# Designing a minibinder against a Xylariales DUF4267 protein

An arginine stands out at this site on the DUF4267 domain-containing protein from Xylariales, the only positively charged side chain on a largely nonpolar, helical surface. The structures and binding effects described here are a model's predictions, and none was measured.

Target sequence: MPSLLSVTDIAARTLGCVLVWSNYWWITGPVEAAKTFGIPDVTTPREAQLGLGIGGRNAAAGLAVLALSLTGQRRAVGTLFACWTLVGFTDIGICLMPGNNHVSYHFPATIAVAAVALAHLLV

Starting minibinder: MSKLSKEELRLAVNFFKIVLAALGGPPPPEGQKLALEFYKAVVTEGDDEVLEEAEEVVEEIEEE

Here is the predicted structure of the unmutated complex.
Amino acid sequence: MPSLLSVTDIAARTLGCVLVWSNYWWITGPVEAAKTFGIPDVTTPREAQLGLGIGGRNAAAGLAVLALSLTGQRRAVGTLFACWTLVGFTDIGICLMPGNNHVSYHFPATIAVAAVALAHLLV
Amino acid sequence: MSKLSKEELRLAVNFFKIVLAALGGPPPPEGQKLALEFYKAVVTEGDDEVLEEAEEVVEEIEEE
Repeated sequence: MPSLLSVTDIAARTLGCVLVWSNYWWITGPVEAAKTFGIPDVTTPREAQLGLGIGGRNAAAGLAVLALSLTGQRRAVGTLFACWTLVGFTDIGICLMPGNNHVSYHFPATIAVAAVALAHLLV
Repeated sequence: MSKLSKEELRLAVNFFKIVLAALGGPPPPEGQKLALEFYKAVVTEGDDEVLEEAEEVVEEIEEE
């Protein structure tokens, strides 16, 4: 039976890897990444330029989570994800703007980050 | 983290696939392969025996 500690570590490392990996997507297809993010009117690389910054920041946070988790610093992981929920709410706010979509992706993602944060701070 | 059991590795791989699917949009196929290889290294902490078990788990899941 999976232990609670293993489950929470798996969750954090999954989210960390997804954050790191999102940078690959932003770099290789920033227009498509922006549409998947929730901004369907992005059609040119010029319009998607700030997405490169989103990818880079995601990767930095993901690498930080992975380094902290791999070195056993569970409370630091929890703290980082707790702060990262601000990014989640910001993303929801963007996707609520007129013409945008995919709040249905960002809301559960934000809840997942919050849940993992709580699990690391309490367990 | 203690070395993951085969049951825990199965949970990890299934969860990773669910999260990737939930992101929407098709990531490039080479990107998905690289993401999985990176993930396996992270959850196994580079232990060769655990990594070999993770590779078996991935194959078993993909046969479903």

Each variant was made from the running best, initially the starting design, and compared with it. All mutations were in the binder.

## Helix contacts and the connecting loop

The first variant was Ala12Leu + Pro28Lys. Ala12, in helix 1, lay against target Ile10, and Pro28, in the connecting loop, against target Tyr24. With both mutations in place, the target was predicted to be engaged far worse. No reliable pose emerged; crowding by leucine or the loss of proline's rigidity could have been responsible.

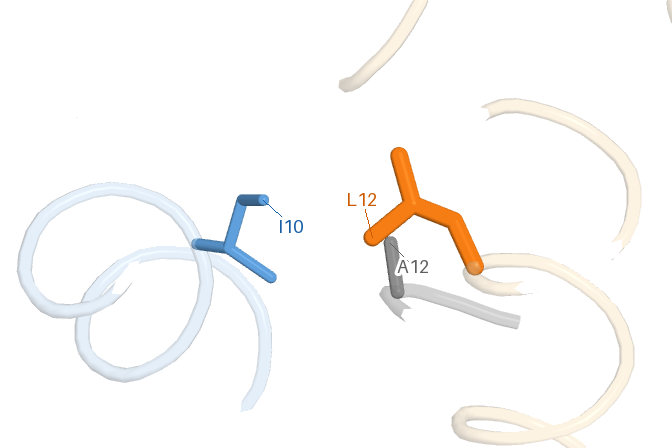
Ala12Leu beside target Ile10, with the old side chain gray, the new one orange and target residues blue, as in the other close-ups. In every panel, a dashed line is a polar contact in that particular model; only those that persist from model to model count as bonds in the text.

In Gly31Arg + Glu45Lys, the glycine of helix 2 had grazed target Trp21 and Tyr24, while the glutamate had formed a salt bridge with target Arg13 and touched Leu70. There was reason to expect much weaker binding. The complex could not be placed confidently. Putting lysine opposite arginine was a plausible cause, though Arg31 may have contributed.

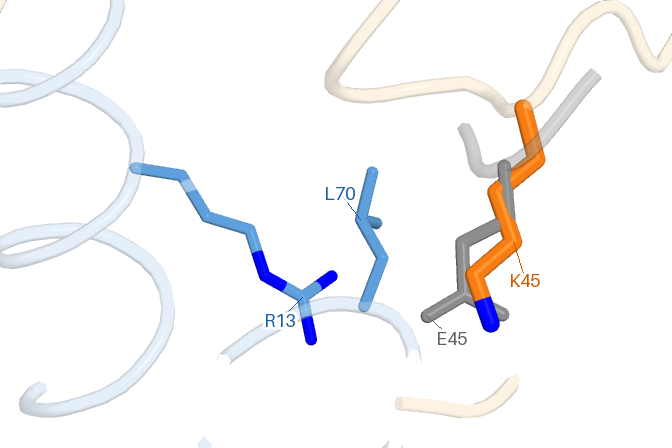
Glu45Lys with target Arg13 and Leu70.

Ala35Leu + Tyr39Thr altered helix 2, where Ala35 rested on target Trp21, and Tyr39 hydrogen-bonded to target Thr14 and covered Cys17. The predicted change in binding was a large decrease. Again the pose was uncertain: threonine probably lacked tyrosine's reach, and leucine may have crowded the tryptophan.

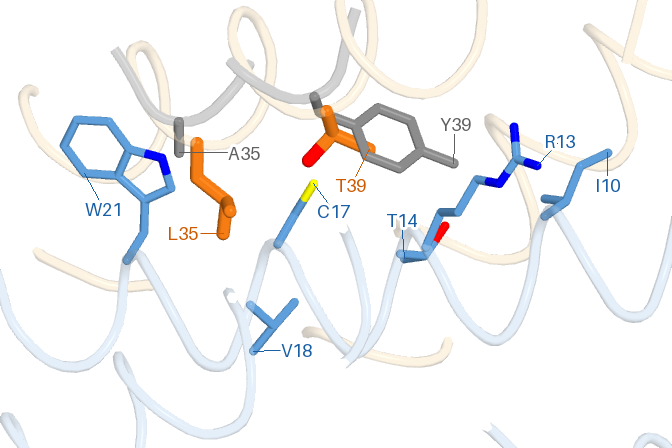
Ala35Leu + Tyr39Thr with target residues including Thr14, Cys17 and Trp21.

Leu23Ser + Gly25Met replaced a helix 1 leucine touching target Val18 and a loop glycine skimming target Trp25 and Thr36. Given this pair, the binder was predicted to bind better, and it became the running best. Ser23 met target Trp25, while Met25 made a backbone hydrogen bond to that tryptophan and packed against it, Ala33 and Thr36. Methionine plausibly filled unused space, but neither mutation was tested alone.

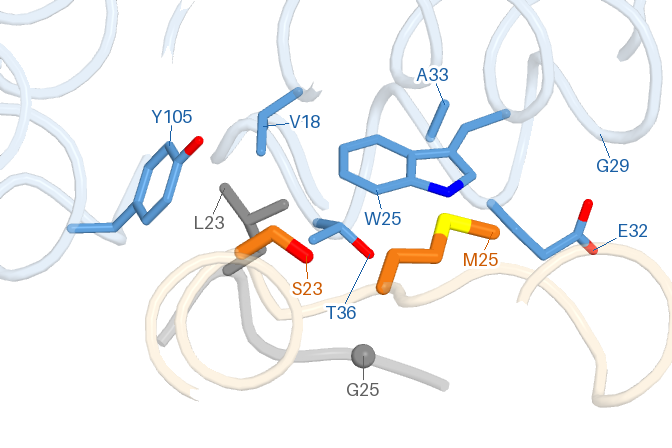
Leu23Ser + Gly25Met with target residues including Val18, Trp25, Ala33 and Thr36.

## Helix 1 and the target's N-terminal end

Glu7Tyr + Val19Phe came next. Glu7 had hydrogen-bonded to the backbone of target Met1 and touched Pro2; Val19 had sat on target Thr14. With these aromatics in place, modelled engagement was far worse. Tyr7 kept only Pro2 and Phe19 additionally reached target Leu15, but binder Glu8 lost its packing on target Ser6 and binder Phe16 left Thr14. The added bulk may have shifted the helix.

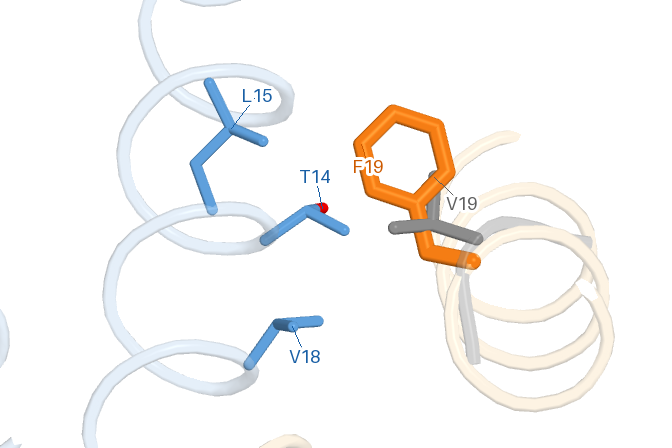
Val19Phe with target Thr14, Leu15 and Val18.

Glu7Val changed the same glutamate beside target Met1 and Pro2, this time alone. Binding was expected to be neither stronger nor weaker. Valine retained only Pro2, suggesting that the hydrogen bond was dispensable and casting suspicion on Val19Phe in the preceding variant.

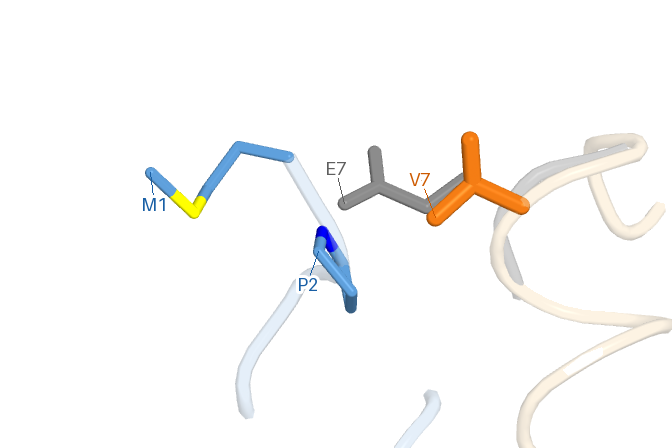
Glu7Val with target Met1 and Pro2.

Ala12Val enlarged the alanine facing target Ile10. The computed effect was a large drop in binding. Val12 still touched Ile10, but binder Glu7 lost target Met1 and Pro2, and new contacts formed elsewhere along the binder. A branched side chain apparently could not fit without moving its neighbours, which could also explain the Ala12Leu variant.

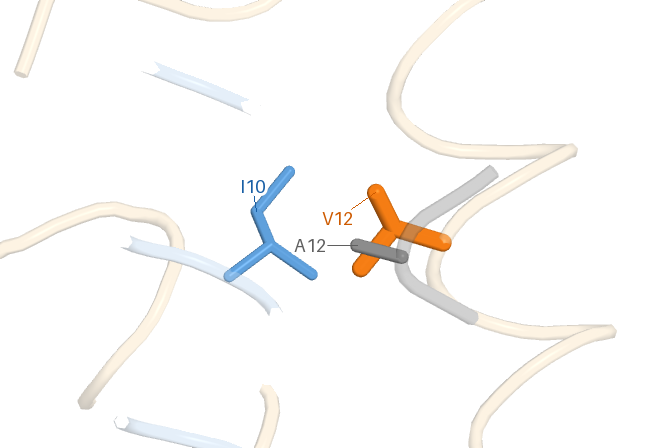
Ala12Val against target Ile10.

## The central patch and the loop

Phe15Leu + Ala35Gly shortened the residue lying on target Ala11 and Thr14 and the one on target Trp21. Given both, the binder was predicted to bind far worse. Leu15 kept the phenylalanine's partners, whereas Gly35 hardly reached Trp21. Losing the methyl group may have loosened both the packing and helix 2 itself.

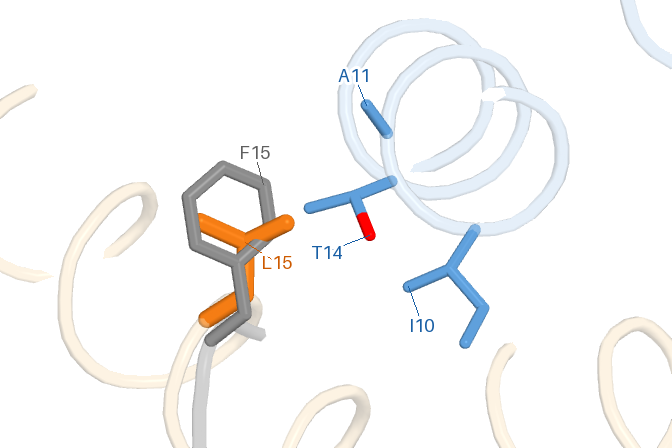
Phe15Leu with target Ile10, Ala11 and Thr14.

Pro26Val + Pro28Asp replaced loop prolines that had brushed target Trp25 and packed on target Tyr24, respectively. With these mutations, predicted engagement was worse. Asp28 hydrogen-bonded to Tyr24 and binder Met25 reached target Trp26, but Val26 found no lasting partner. The new bond perhaps could not repay the lost packing and loop stiffness.

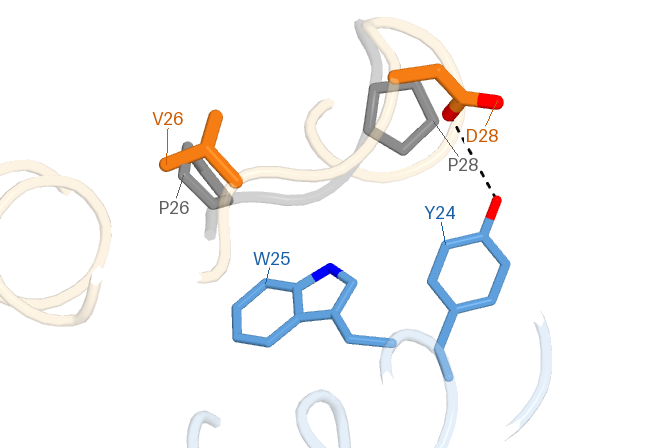
Pro26Val + Pro28Asp with target Tyr24 and Trp25.

Phe15Met + Gly24Arg changed the ring on target Ala11 and Thr14 and a loop glycine just touching target Thr36. There was reason to expect about the same binding. Met15 added target Ile10 and Arg24 reached target Tyr105, while binder Phe16 lost Thr14, so gains and losses may have cancelled.

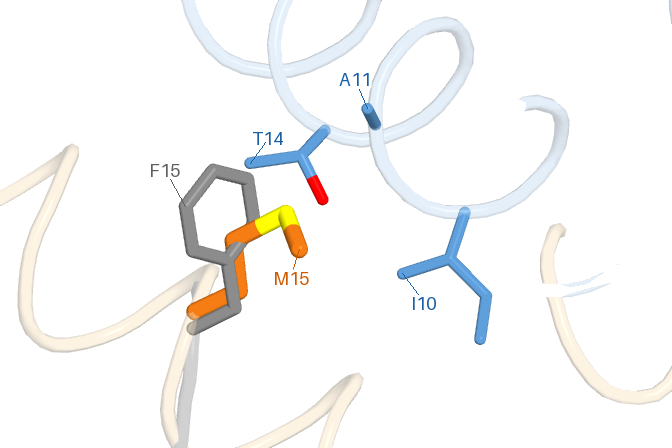
Phe15Met with target Ile10, Ala11 and Thr14.

Phe15Leu + Val43Ile combined a smaller residue over target Ala11 and Thr14 with a longer one in helix 2, where valine had scarcely touched target Arg13. The predicted change in binding was an increase, and both mutations were carried forward. Leu15 kept only Thr14, while Ile43 packed on target Ile10 and Arg13. The extra reach may have helped, although the credit could not be divided. Leucine's acceptability here implicated Ala35Gly in the earlier loss.

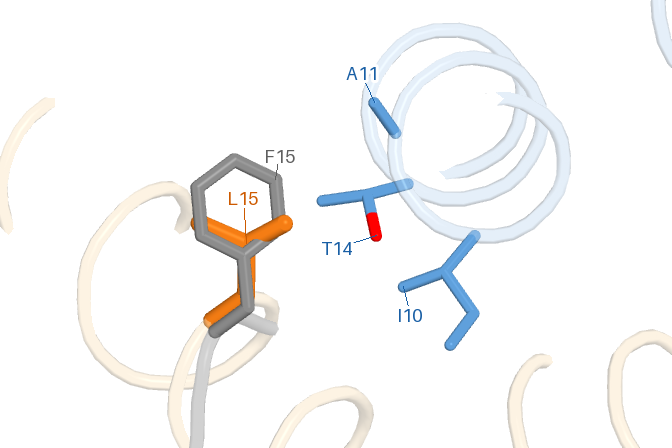
Phe15Leu beside target Ile10, Ala11 and Thr14.

## The two ends of the site

In Glu8Met + Ala12Val, the helix 1 glutamate had hydrogen-bonded to target Ser6 and the Ser3 backbone and packed on Pro2; the alanine had faced target Ile10. Given this pair, the binder was expected to bind far worse. No dependable pose was found. Methionine's side chain could not replace those bonds, but Ala12Val alone might have accounted for the result.

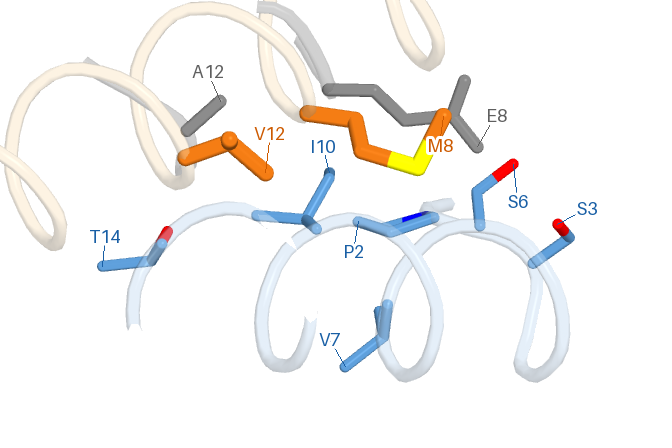
Glu8Met + Ala12Val laid onto the earlier design's pose, with target residues including Pro2, Ser3, Ser6 and Ile10.

Glu8Asp + Gly31Glu shortened that same partner of target Ser3 and Ser6 and put an acid where glycine had grazed target Trp21. With both in place, computed engagement was far worse. Asp8 kept only target Pro2, and binder Leu4 left target Ile10, although Glu31 hydrogen-bonded to target Tyr24. Aspartate was probably too short for the serines, but Glu31 may also have disturbed the loop, which lost its contact with target Ala33.

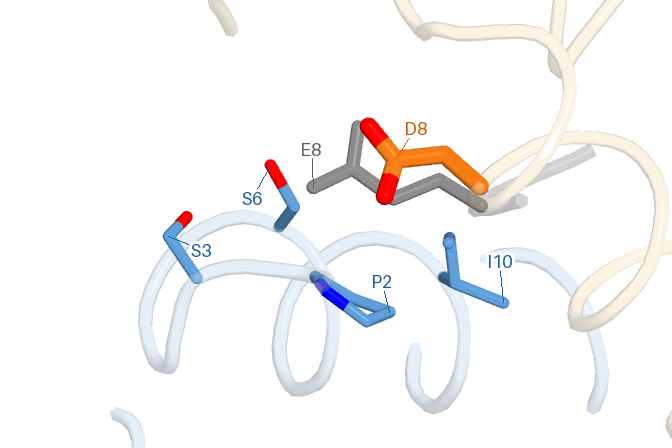
Glu8Asp with target Pro2, Ser3, Ser6 and Ile10.

Pro27Leu replaced a loop proline resting on target Trp25. There was reason to expect stronger binding, and this variant became the running best. Leu27 packed on target Tyr24, binder Pro26 settled on Trp25, and binder Met25 moved from target Ala33 and Thr36 to Trp21 and Ser22. Removing this proline seemingly let the loop fit the aromatic cluster more closely.

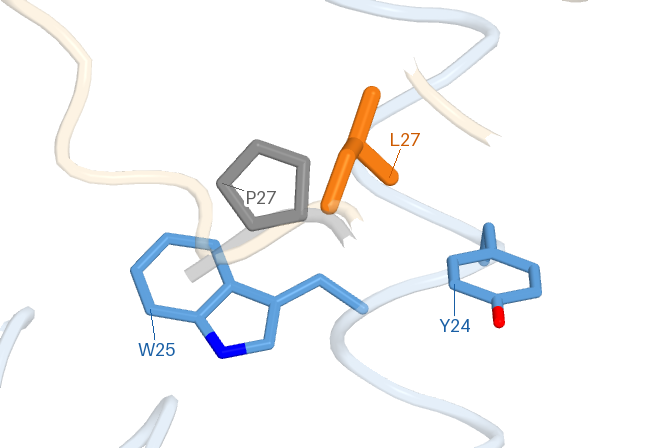
Pro27Leu with target Tyr24 and Trp25.

## Around the aromatic cluster and along the helices

Gly24Ser added a side chain to the glycine now skimming target Trp25. The modelled change in binding was a decrease. Ser24 only brushed target Trp25 and Thr36, while binder Phe16 lost target Val18 and binder Ile43 lost target Ile10 and Arg13. The local contacts did not explain this, particularly as arginine had been accommodated here in an earlier pair.

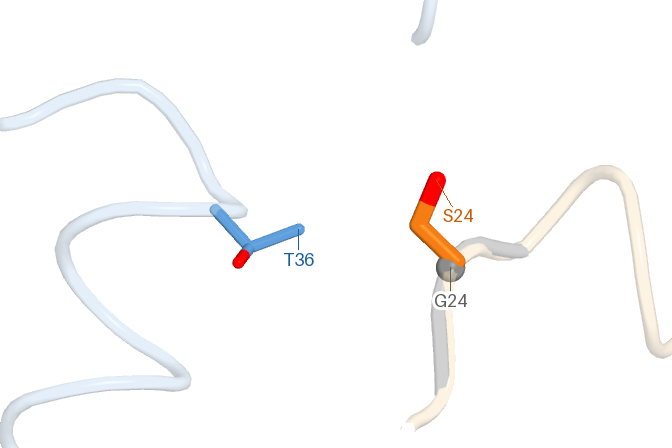
Gly24Ser near target Thr36.

Met1Lys + Gly24Phe changed that glycine by target Trp25 together with the binder's first residue, which had packed on target Asp9 and Arg13. Given both, the binder was predicted to bind far worse. Phe24 reached target Tyr105, but Lys1 merely grazed target Gly72, and binder Val42 lost its backbone hydrogen bond to Arg13. Repulsion from the arginine was one possibility, with the phenylalanine's share unresolved.

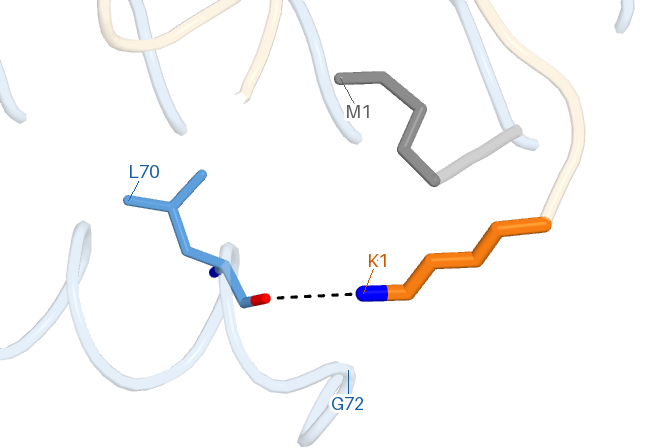
Met1Lys with target Leu70 and Gly72, the old binder laid onto the new pose.

Leu15Met replaced the leucine on target Thr14. With methionine in place, the target was predicted to be engaged about equally well. Met15 added target Ile10 and Ala11, but binder Ile43 lost Ile10 and Arg13, and binder Pro28 left target Tyr24. This looked like an even exchange of packing.

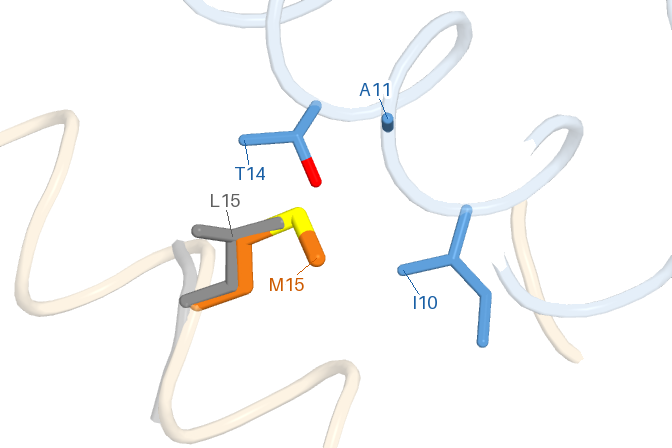
Leu15Met with target Ile10, Ala11 and Thr14.

Pro26Asn + Ala35Ser put polar residues where proline had lain on target Trp25 and alanine on target Trp21. Little change in binding was expected. Ser35 held Trp21, presumably being close to alanine in size. Asn26 hardly touched Trp25, but binder Leu27 moved there from target Tyr24 and binder Leu20 reached target Val18, perhaps compensating.

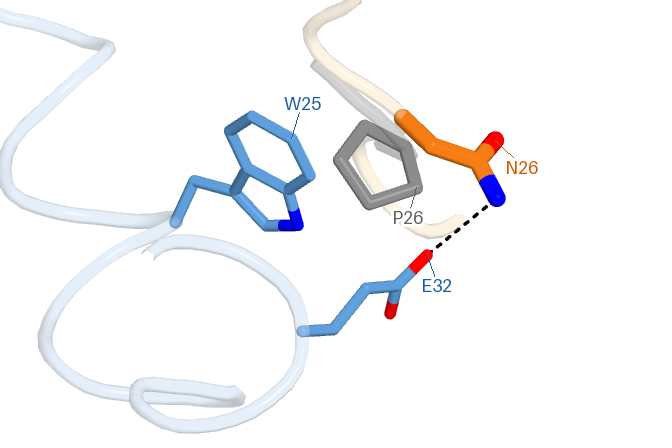
Pro26Asn with target Trp25 and Glu32.

In Leu4Val + Ser23Ala, the leucine near the binder's N-terminus had packed on target Ile10, and the serine had by now acquired a backbone hydrogen bond to target Tyr105. The predicted change in binding was a large decrease. Val4 had no stable contact, and Ala23 touched target Trp25 instead of Tyr105. Binder Glu8 lost its bond to target Ser3, and binder Met25 left target Trp21 and Ser22. Either mutation could have unsettled the fit.

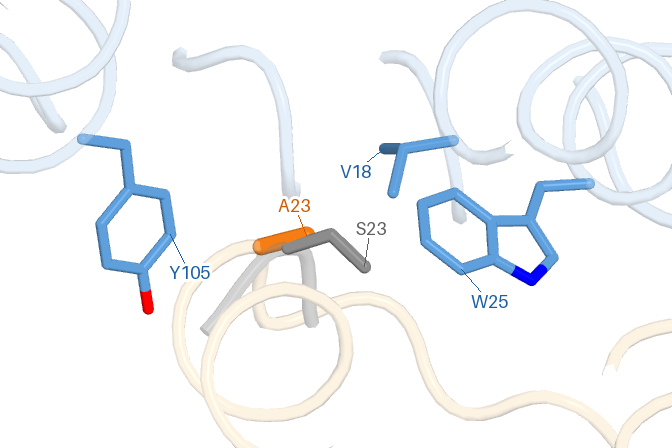
Ser23Ala with target Val18, Trp25 and Tyr105.

## What the target wanted

The best design overall carried Phe15Leu + Leu23Ser + Gly25Met + Pro27Leu + Val43Ile. Its modelled interface was confident, and it was predicted to bind far better than the starting design.

Final sequence: MSKLSKEELRLAVNLFKIVLAASGMPLPPEGQKLALEFYKAVITEGDDEVLEEAEEVVEEIEEE

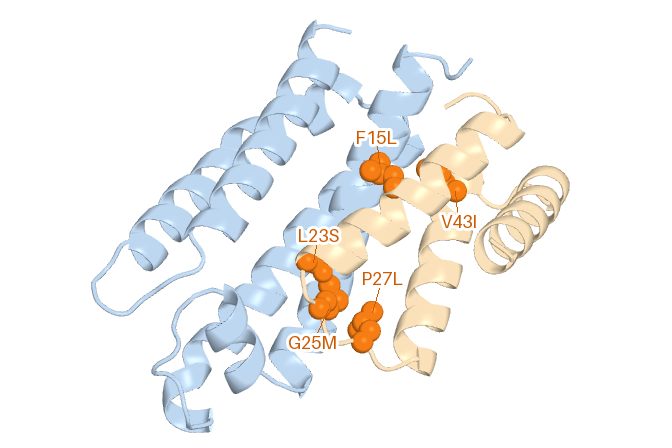
The final complex, with the target pale blue, the binder pale orange and side chains that differ from the start as orange spheres.

The predictions favored nonpolar coverage of target Trp21, Tyr24 and Trp25 by binder Met25, Leu27 and Pro28, with Ser23 and Gly24 leading into the loop. In the centre, they favored alanine at binder position 12, alanine or serine at 35, and leucine or methionine at 15. Binder Leu4, Val19 and Tyr39 covered target Ile10, Val18, Thr14 and Cys17 between them; Leu34 and Phe38 also lay on Trp21 but were never varied.

At the polar spots, the predictions favored full-length Glu8 for target Ser3 and Ser6, and Glu45 for target Arg13, which binder Met1, Val42 and Ile43 surrounded. Binder positions 7 and 26 appeared more forgiving.

The clearest thing to avoid was a larger side chain at binder position 12. On the less certain evidence of paired mutations, the predictions also disfavored lysine near target Arg13, an aromatic at binder position 19, glycine or leucine at 35, charges at 28 or 31, and shorter residues at 4, 8 or 39.